Nanobody designs against a Lactobacillaceae N-acetyltransferase

Target N-acetyltransferase: MTLKAQLAAYTTITTERLTLRPVTLADAADIYAYLRDEETVKFISVPPAKSIEDVIENSIKSYFMLNPLGKWGIEYAGKLVGTIDLRLDDNNRSAEIGYVLNQAYWGQGIMPEAANAIVQLGFEKLNLVRIHAEHDVLNPKSGRVMIKIGMQREGIALKSLIVKGIVSDTVQYAITDEMYANYKLM

Starting nanobody, numbered sequentially along its chain: EVQLVESGGGLVQPGGSLTLSCAASGSNFSDYRMAWYRQAPGKKRELVAGILGSGVAAYMDSVKGRFTISRDNAKNSVYLQMNSLRAEDTAVYYCAAKKVLDSRLGKAYDYWGQGTLVTVSS

Here is the predicted structure of the unmutated complex.
Amino acid sequence: MTLKAQLAAYTTITTERLTLRPVTLADAADIYAYLRDEETVKFISVPPAKSIEDVIENSIKSYFMLNPLGKWGIEYAGKLVGTIDLRLDDNNRSAEIGYVLNQAYWGQGIMPEAANAIVQLGFEKLNLVRIHAEHDVLNPKSGRVMIKIGMQREGIALKSLIVKGIVSDTVQYAITDEMYANYKLM
Amino acid sequence: EVQLVESGGGLVQPGGSLTLSCAASGSNFSDYRMAWYRQAPGKKRELVAGILGSGVAAYMDSVKGRFTISRDNAKNSVYLQMNSLRAEDTAVYYCAAKKVLDSRLGKAYDYWGQGTLVTVSS
Repeated sequence: MTLKAQLAAYTTITTERLTLRPVTLADAADIYAYLRDEETVKFISVPPAKSIEDVIENSIKSYFMLNPLGKWGIEYAGKLVGTIDLRLDDNNRSAEIGYVLNQAYWGQGIMPEAANAIVQLGFEKLNLVRIHAEHDVLNPKSGRVMIKIGMQREGIALKSLIVKGIVSDTVQYAITDEMYANYKLM
Repeated sequence: EVQLVESGGGLVQPGGSLTLSCAASGSNFSDYRMAWYRQAPGKKRELVAGILGSGVAAYMDSVKGRFTISRDNAKNSVYLQMNSLRAEDTAVYYCAAKKVLDSRLGKAYDYWGQGTLVTVSS
């Protein structure tokens, strides 16, 4: 069974405070609330959302619903407050993790809680050997989540990302299966 | 829900070897991370080694290079190979399990065996 096929068993994951679940059309207003904000989308691949209809067509339908496996909405207290995804590389038994959180919910440990569950899924259900993440060197706040979930900084990849026409250097983070075992078991 | 039964404890001379076994009953053994803990007289229970469903393991510093944790998912069993035993390894050894992606509060491990005594006599 492929890694992507195994993800079908984990479309909904619960944590202490969160439900990680598929994004639906009903989430459009909650997503618009943060994707409209220019600062929130500064370092991600999408421009600021123009309307709820823009969110429906260019985020929900075209990304979340088109290929839903490995993509979760983060539900907190009845509201969709962000998203997290796990992008698999089957040949290398590895994945890249990506996330965005509504700024109103920062500072509450929400993204580390969600990311810990996805990392646990990756190592303990999917038997990955490596999960990695990156952030623009100009966006150090994203690296704080990576540190909190036990990732190690690996270095800076020069001119490694082009987003909305801008060439960027990225800071690289990773956690291996052995690092995860030490982080989680000990 | 899993039930754990340890075996293999006993008396051994310093420098000797011993293999502990833990048999698990219940469903979906590969869904559990497993660990060995030990408790010496008058001391708190401490984690010795843990192992993921995949077989990836971690160890406390004092046992690295001497102890090896392993598992056989087909036999629903976890093992602790203890080599180069020392008097300070004397303890009751406990097998422990935690189901992966269990959202229950708090504890690193939810299921425990009754323990098996290892005595290293100098």

All structures and binding effects described here were predicted by computation, and none was measured.

Trial 1. Leu105→Ser + Lys107→Asp altered the binder's CDR3, where Leu105 lay against target Glu16 and Lys107 had no lasting partner. The change seemed to help predicted binding, and the variant replaced the starting design as the reference, the best design so far. Ser105 gave up the Glu16 contact, while Asp107 formed a salt bridge with target Lys184. That charge pairing was the likely benefit, though the swaps were not tested separately.

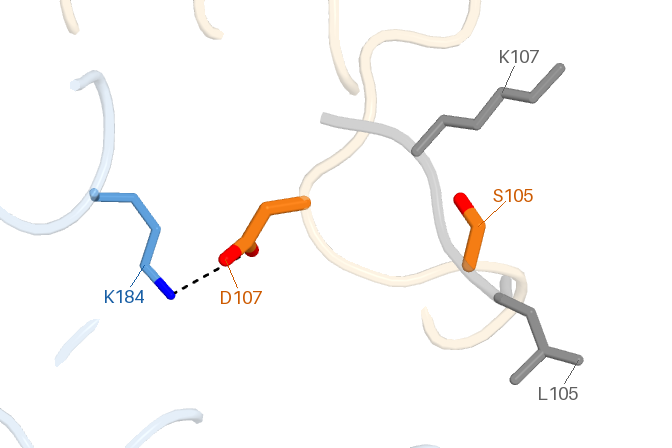
Leu105→Ser + Lys107→Asp and target Lys184, with the old binder laid onto the new pose, old side chains gray, new ones orange and target residues blue. Dashes in these pictures mark polar contacts in a single prediction; the text follows the consensus of the predictions, so the two can differ.

Trial 2. Ser103→Pro replaced a CDR3 residue resting on target loop residues Thr14 and Thr15. The variant was expected to bind about as well as the reference and was not kept. Proline touched the same threonines, which suggested that the serine hydroxyl was dispensable.

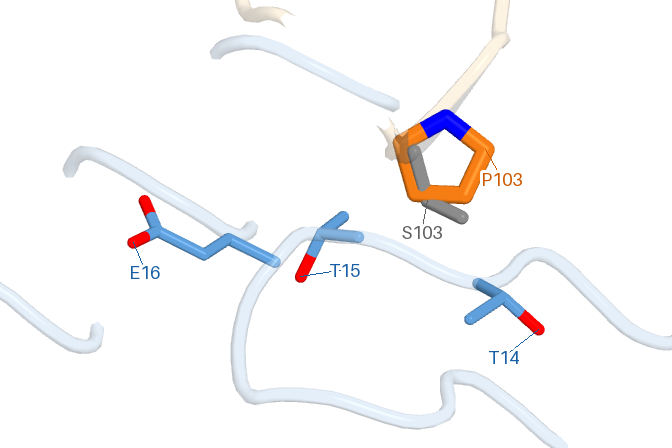
Ser103→Pro beside target Thr14, Thr15 and Glu16.

Trial 3. Arg33→Lys changed a CDR1 residue that formed a salt bridge with target Glu124 and lay against Leu185 and the like-charged Lys184. Compared with the reference, the variant showed a large loss of predicted affinity. Lysine only grazed those residues, and binder Leu101 lost its backbone hydrogen bond to target Gln120. In this setting positive charge alone seemed insufficient, perhaps because lysine lacks arginine's reach and broad hydrogen-bonding tip.

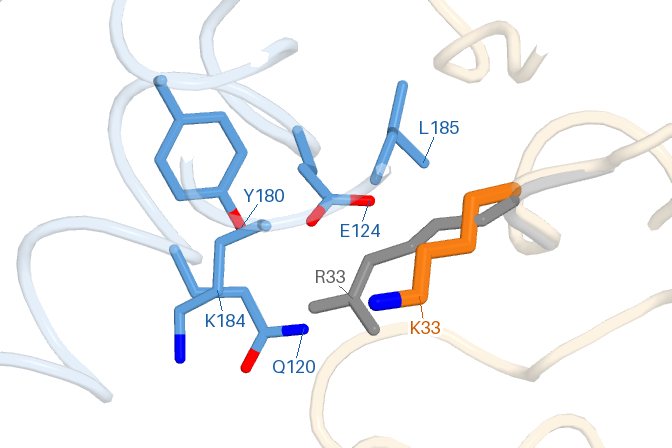
Arg33→Lys among target Gln120, Glu124, Lys184 and Leu185.

Trial 4. Ser103→Pro + Tyr109→Phe revisited the position on target Thr14 and Thr15 and changed a CDR3 tyrosine that brushed target Leu185. With both in place, the modelled binder plausibly bound better, and it became the reference. Contacts at both positions stayed the same and did not explain the gain. Since proline alone had been neutral, Phe109 probably mattered, by itself or together with Pro103.

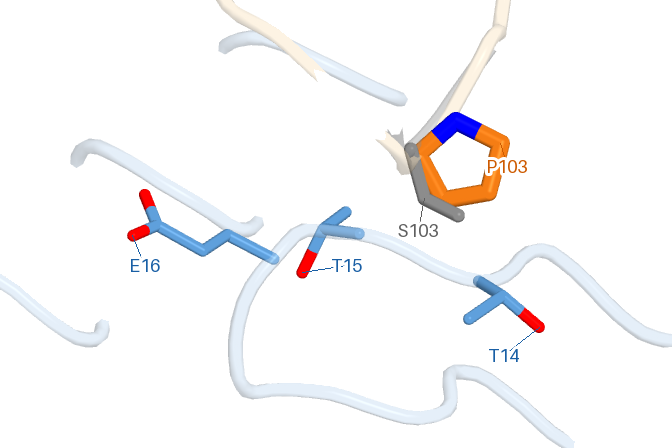
Ser103→Pro with target Thr14, Thr15 and Glu16.

Trial 5. Leu101→Ile + Asp107→Ser both fell in CDR3. Leu101 nestled among target Tyr10, Ala117, Gln120, Leu121 and Lys125, its backbone hydrogen-bonded to Gln120, while Asp107 paired with target Lys184. Computed affinity declined relative to the reference. Neither new residue held a lasting contact, although nearby CDR3 residues gained some. Isoleucine branches next to the backbone and may have fitted poorly, but the lost salt bridge could also have been responsible.

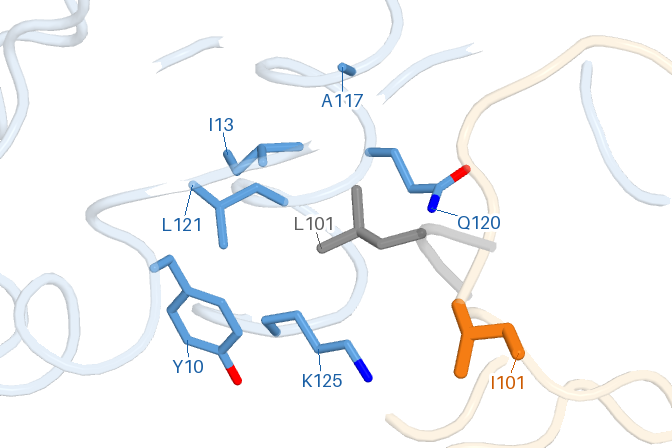
Leu101→Ile among target Tyr10, Ala117, Gln120, Leu121 and Lys125.

Trial 6. Pro103→Thr + Gly106→Arg replaced the proline on target Thr14 and Thr15 and a CDR3 glycine with no regular partner. The change seemed to do little to predicted binding and was not kept. Thr103 retained only Thr15, and Arg106 formed a salt bridge with target Glu16, but binder Asp107 lost its bridge to target Lys184. One ion pair may simply have been traded for another.

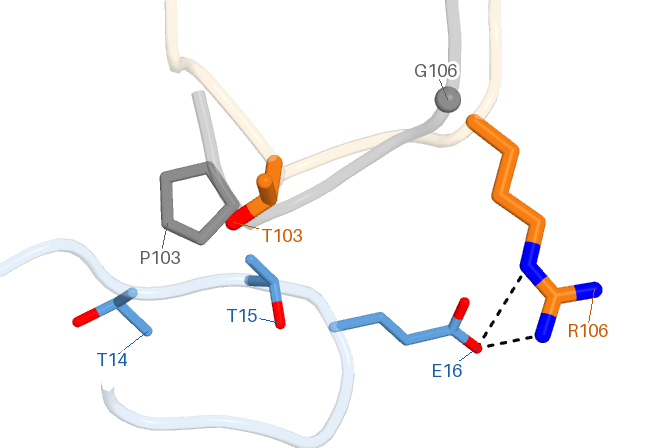
Pro103→Thr + Gly106→Arg beside target Thr14, Thr15 and Glu16.

Trial 7. Asp107→Ser + Phe109→Ile changed the partner of target Lys184 and the ring that skimmed target Leu185. The variant was predicted to bind less tightly than the reference. Neither replacement stayed in touch with the target, so the cost could have come from losing the charge, the ring or both.

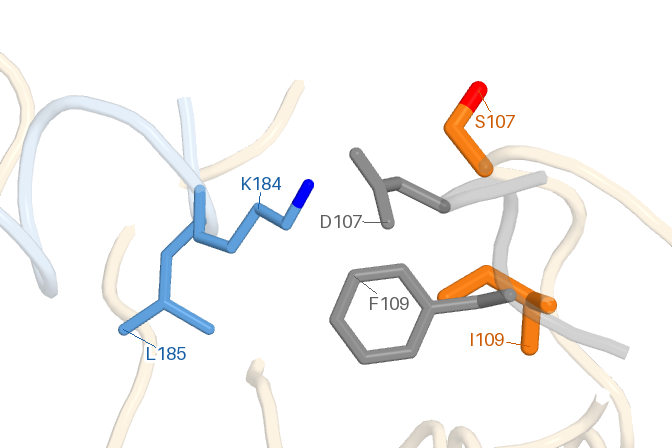
Asp107→Ser + Phe109→Ile near target Lys184 and Leu185.

Trial 8. Val100→Arg + Pro103→Asn altered a CDR3 valine lying on target helix residues Gln120, Glu124 and Lys125, along with the proline on Thr14 and Thr15. Against the reference, the variant showed a large drop in computed affinity. Arg100 hydrogen-bonded to the Glu124 backbone and Asn103 to Gln120, but Arg100 sat near the positive Lys125. Binder Leu101 also lost its contact with target Tyr10 and its backbone bond to Gln120. Repulsion and a disturbed Leu101 probably outweighed the new bonds.

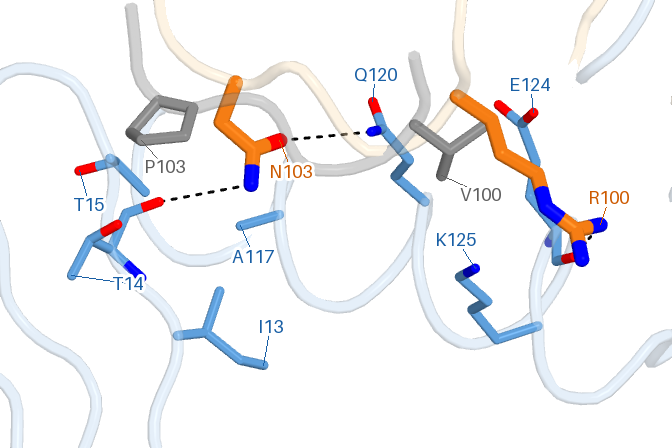
Val100→Arg + Pro103→Asn with target Thr14, Thr15, Gln120, Glu124 and Lys125.

Trial 9. Val56→Asp replaced a CDR2 residue that leaned on target helix residues Asp177 and Glu178. With this swap in place, the modelled binder plausibly bound worse than the reference. Asp56 still met Asp177, and binder Ala58 came away from target Ala181. Repulsion between the new carboxylate and this acidic patch was the likely cause.

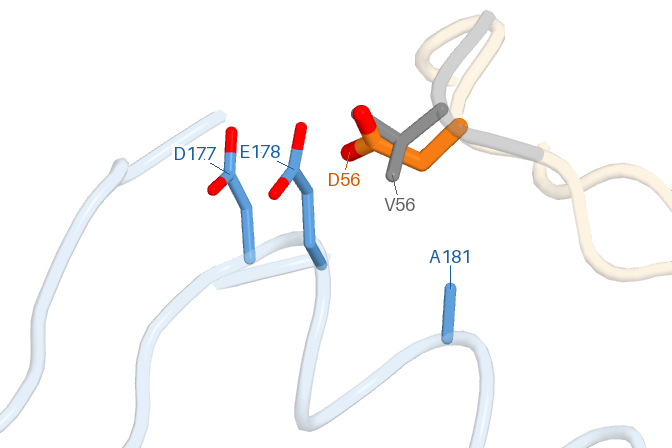
Val56→Asp beside target Asp177, Glu178 and Ala181.

Trial 10. Val56→Ala + Ala57→Leu changed the valine on target Asp177 and Glu178 and its neighbor, which grazed target Ala181. In silico, affinity fell below that of the reference. Both new residues made only glancing contacts, and binder Ala58 again lost Ala181. Alanine was probably too short to replace valine, and the added bulk at position 57 did not appear to compensate.

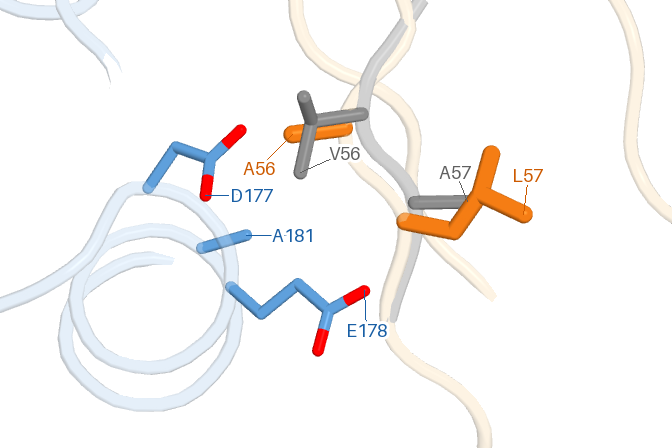
Val56→Ala + Ala57→Leu near target Asp177, Glu178 and Ala181.

Trial 11. Pro103→Thr changed only the residue on target Thr14 and Thr15. The swap seemed to make little difference to predicted binding, and the reference stood. Threonine kept Thr15 and released Thr14, which suggested that the latter contact contributed little.

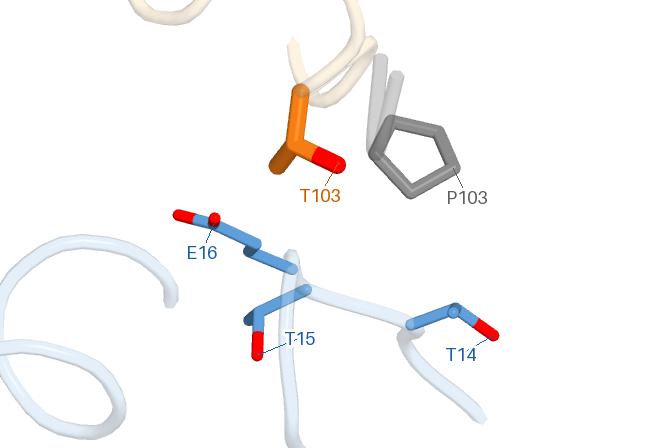
Pro103→Thr beside target Thr14, Thr15 and Glu16.

Trial 12. Leu52→Tyr + Leu101→Phe replaced the CDR2 leucine on target Glu124, Tyr180 and Ala181 and the CDR3 leucine between target Tyr10 and the Gln120 helix. The variant was expected to bind far less tightly than the reference. Tyr52 added target Leu185. Phe101 gained target Ile13, lost Ala117 and moved its backbone hydrogen bond from Gln120 to Glu124, while binder Val100 lost Gln120. Two larger rings may have crowded the interface, though the contacts did not clearly explain so large a loss.

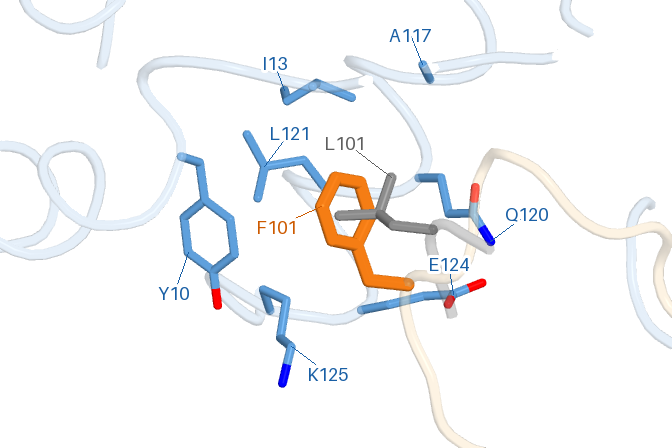
Leu101→Phe among target Tyr10, Ile13, Gln120, Leu121, Glu124 and Lys125.

Trial 13. Arg33→Lys + Leu101→Phe changed the arginine paired with target Glu124 and the leucine beside target Tyr10 and Gln120. Compared with the reference, the variant showed essentially no change in predicted affinity and was not kept. This time Lys33 made the Glu124 salt bridge, Phe101 made the same contacts as in trial 12, and binder Asp102 gained a backbone hydrogen bond to Gln120. Phe101 apparently offset the cost of lysine seen in trial 3, perhaps by reseating CDR3. This also pointed to Tyr52, alone or combined with Phe101, as the problem in trial 12.

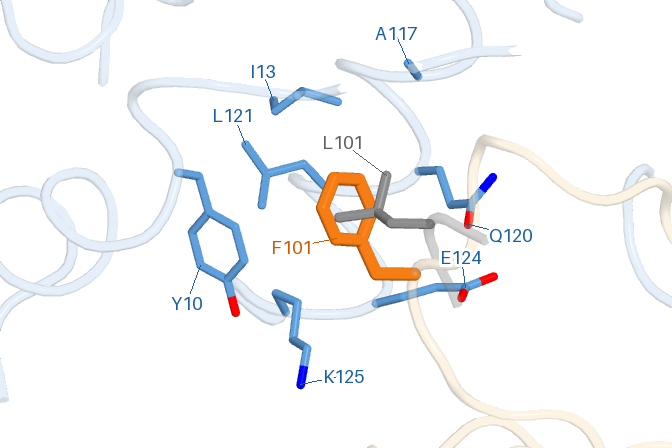
Leu101→Phe with target Tyr10, Ile13, Gln120, Leu121, Glu124 and Lys125.

Trial 14. Phe109→Leu replaced the CDR3 ring that lightly touched target Leu185. With leucine there, the modelled binder plausibly bound worse than the reference. Leu109 had no persistent target contact. The ring seemed to matter more than its light touch implied, possibly by supporting the shape of CDR3.

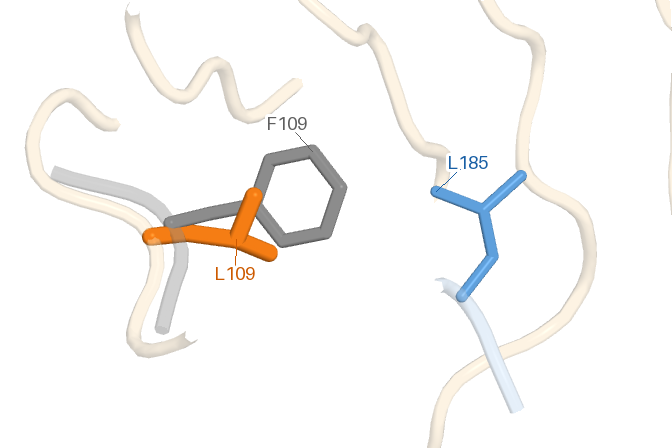
Phe109→Leu near target Leu185.

Trial 15. Gly53→Ser added a side chain at a CDR2 position with no lasting target contact. Computed affinity improved over the reference, and this variant took its place. Ser53 only brushed target Glu124, too little to explain the gain clearly. Serine is less flexible than glycine and may have steadied the loop.

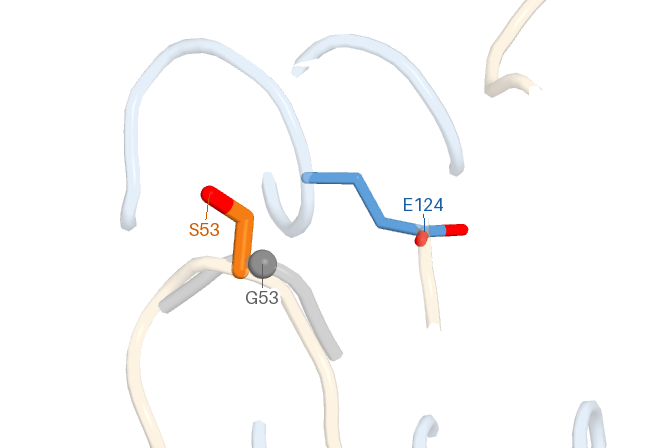
Gly53→Ser near target Glu124.

Trial 16. Arg33→Asp replaced an arginine that, in this reference, hydrogen-bonded to target Gln120, paired with Glu124 and lay against Lys184 and Leu185. The swap seemed to hurt predicted binding greatly. Asp33 lost those interactions and put a negative charge near Glu124. Binder Ser53 gained hydrogen bonds to Glu124, but these apparently could not make up for turning attraction into repulsion.

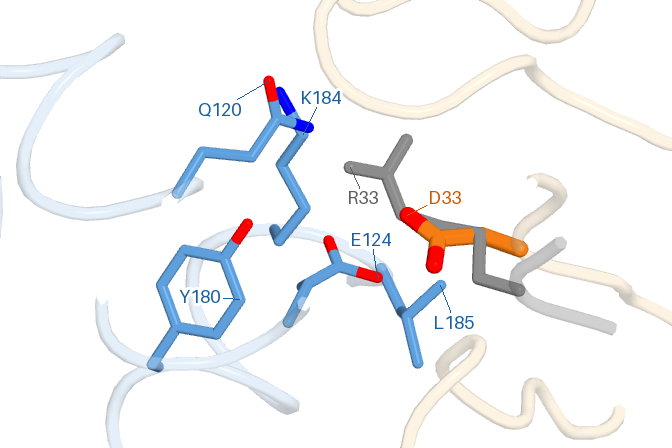
Arg33→Asp among target Gln120, Glu124, Lys184 and Leu185.

Trial 17. Arg33→Ile + Ser53→Tyr changed the arginine spanning target Gln120, Glu124, Lys184 and Leu185 and the serine that grazed Glu124. The variant was predicted to bind much less tightly than the reference. Ile33 touched Glu124 and Lys184 but could form no salt bridge, Tyr53 found no stable partner, and binder Leu101 lost its backbone bond to Gln120. Losing arginine's polar interactions was a likely cause, though the tyrosine may have contributed.

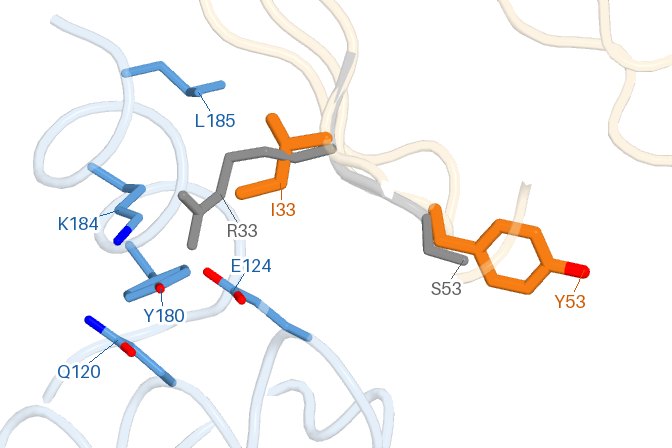
Arg33→Ile + Ser53→Tyr with target Gln120, Glu124, Lys184 and Leu185.

Trial 18. Asp31→Arg + Ser53→Ala replaced the CDR1 aspartate paired with target Lys125 and the serine at the edge of target Glu124. Relative to the reference, the variant showed a large loss of modelled affinity. Arg31 faced Lys125 with a like charge, Ala53 still brushed Glu124, and binder Arg33 lost its hydrogen bond to target Gln120. The charge reversal was the more likely cause, although it was not tested alone.

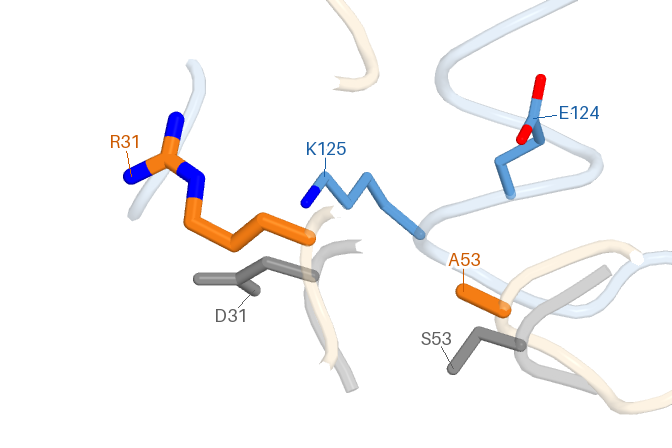
Asp31→Arg + Ser53→Ala beside target Glu124 and Lys125.

The best design overall came from trial 15 and carried Gly53→Ser + Ser103→Pro + Leu105→Ser + Lys107→Asp + Tyr109→Phe. It was predicted to bind far better than the starting nanobody, with a confidently modelled interface.

Final sequence: EVQLVESGGGLVQPGGSLTLSCAASGSNFSDYRMAWYRQAPGKKRELVAGILSSGVAAYMDSVKGRFTISRDNAKNSVYLQMNSLRAEDTAVYYCAAKKVLDPRSGDAFDYWGQGTLVTVSS

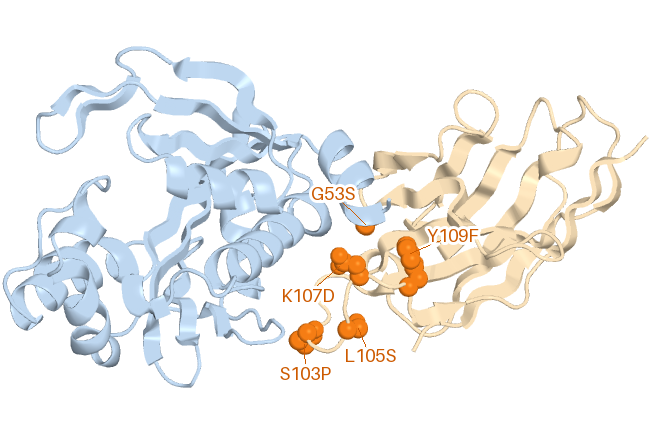
The whole final complex, with the target pale blue, the binder pale orange and side chains that differ from the start as orange spheres.

The predictions favored a binder that matched the charges on the target's helices: Asp31 opposite target Lys125, Arg33 opposite Glu124 and Asp107 opposite Lys184. Around these they favored nonpolar side chains, with Val100 and Leu101 on the target's Gln120 helix, Leu52 on Tyr180 and Ala181, Val56 on Asp177 and Glu178, and the Phe109 ring on Leu185. Binder position 53 did better with serine than glycine, while position 103 tolerated serine, proline or threonine.

The predictions disfavored like charges facing the target, namely aspartate at binder position 33 or 56 and, in paired swaps, arginine at 31 or 100. They also argued against replacing Phe109 with an aliphatic residue and against replacing Arg33, where even lysine was tolerated only alongside Phe101. Tyr52, Ala56 and Ile101 looked unfavorable too, although each was seen only in combination with another swap.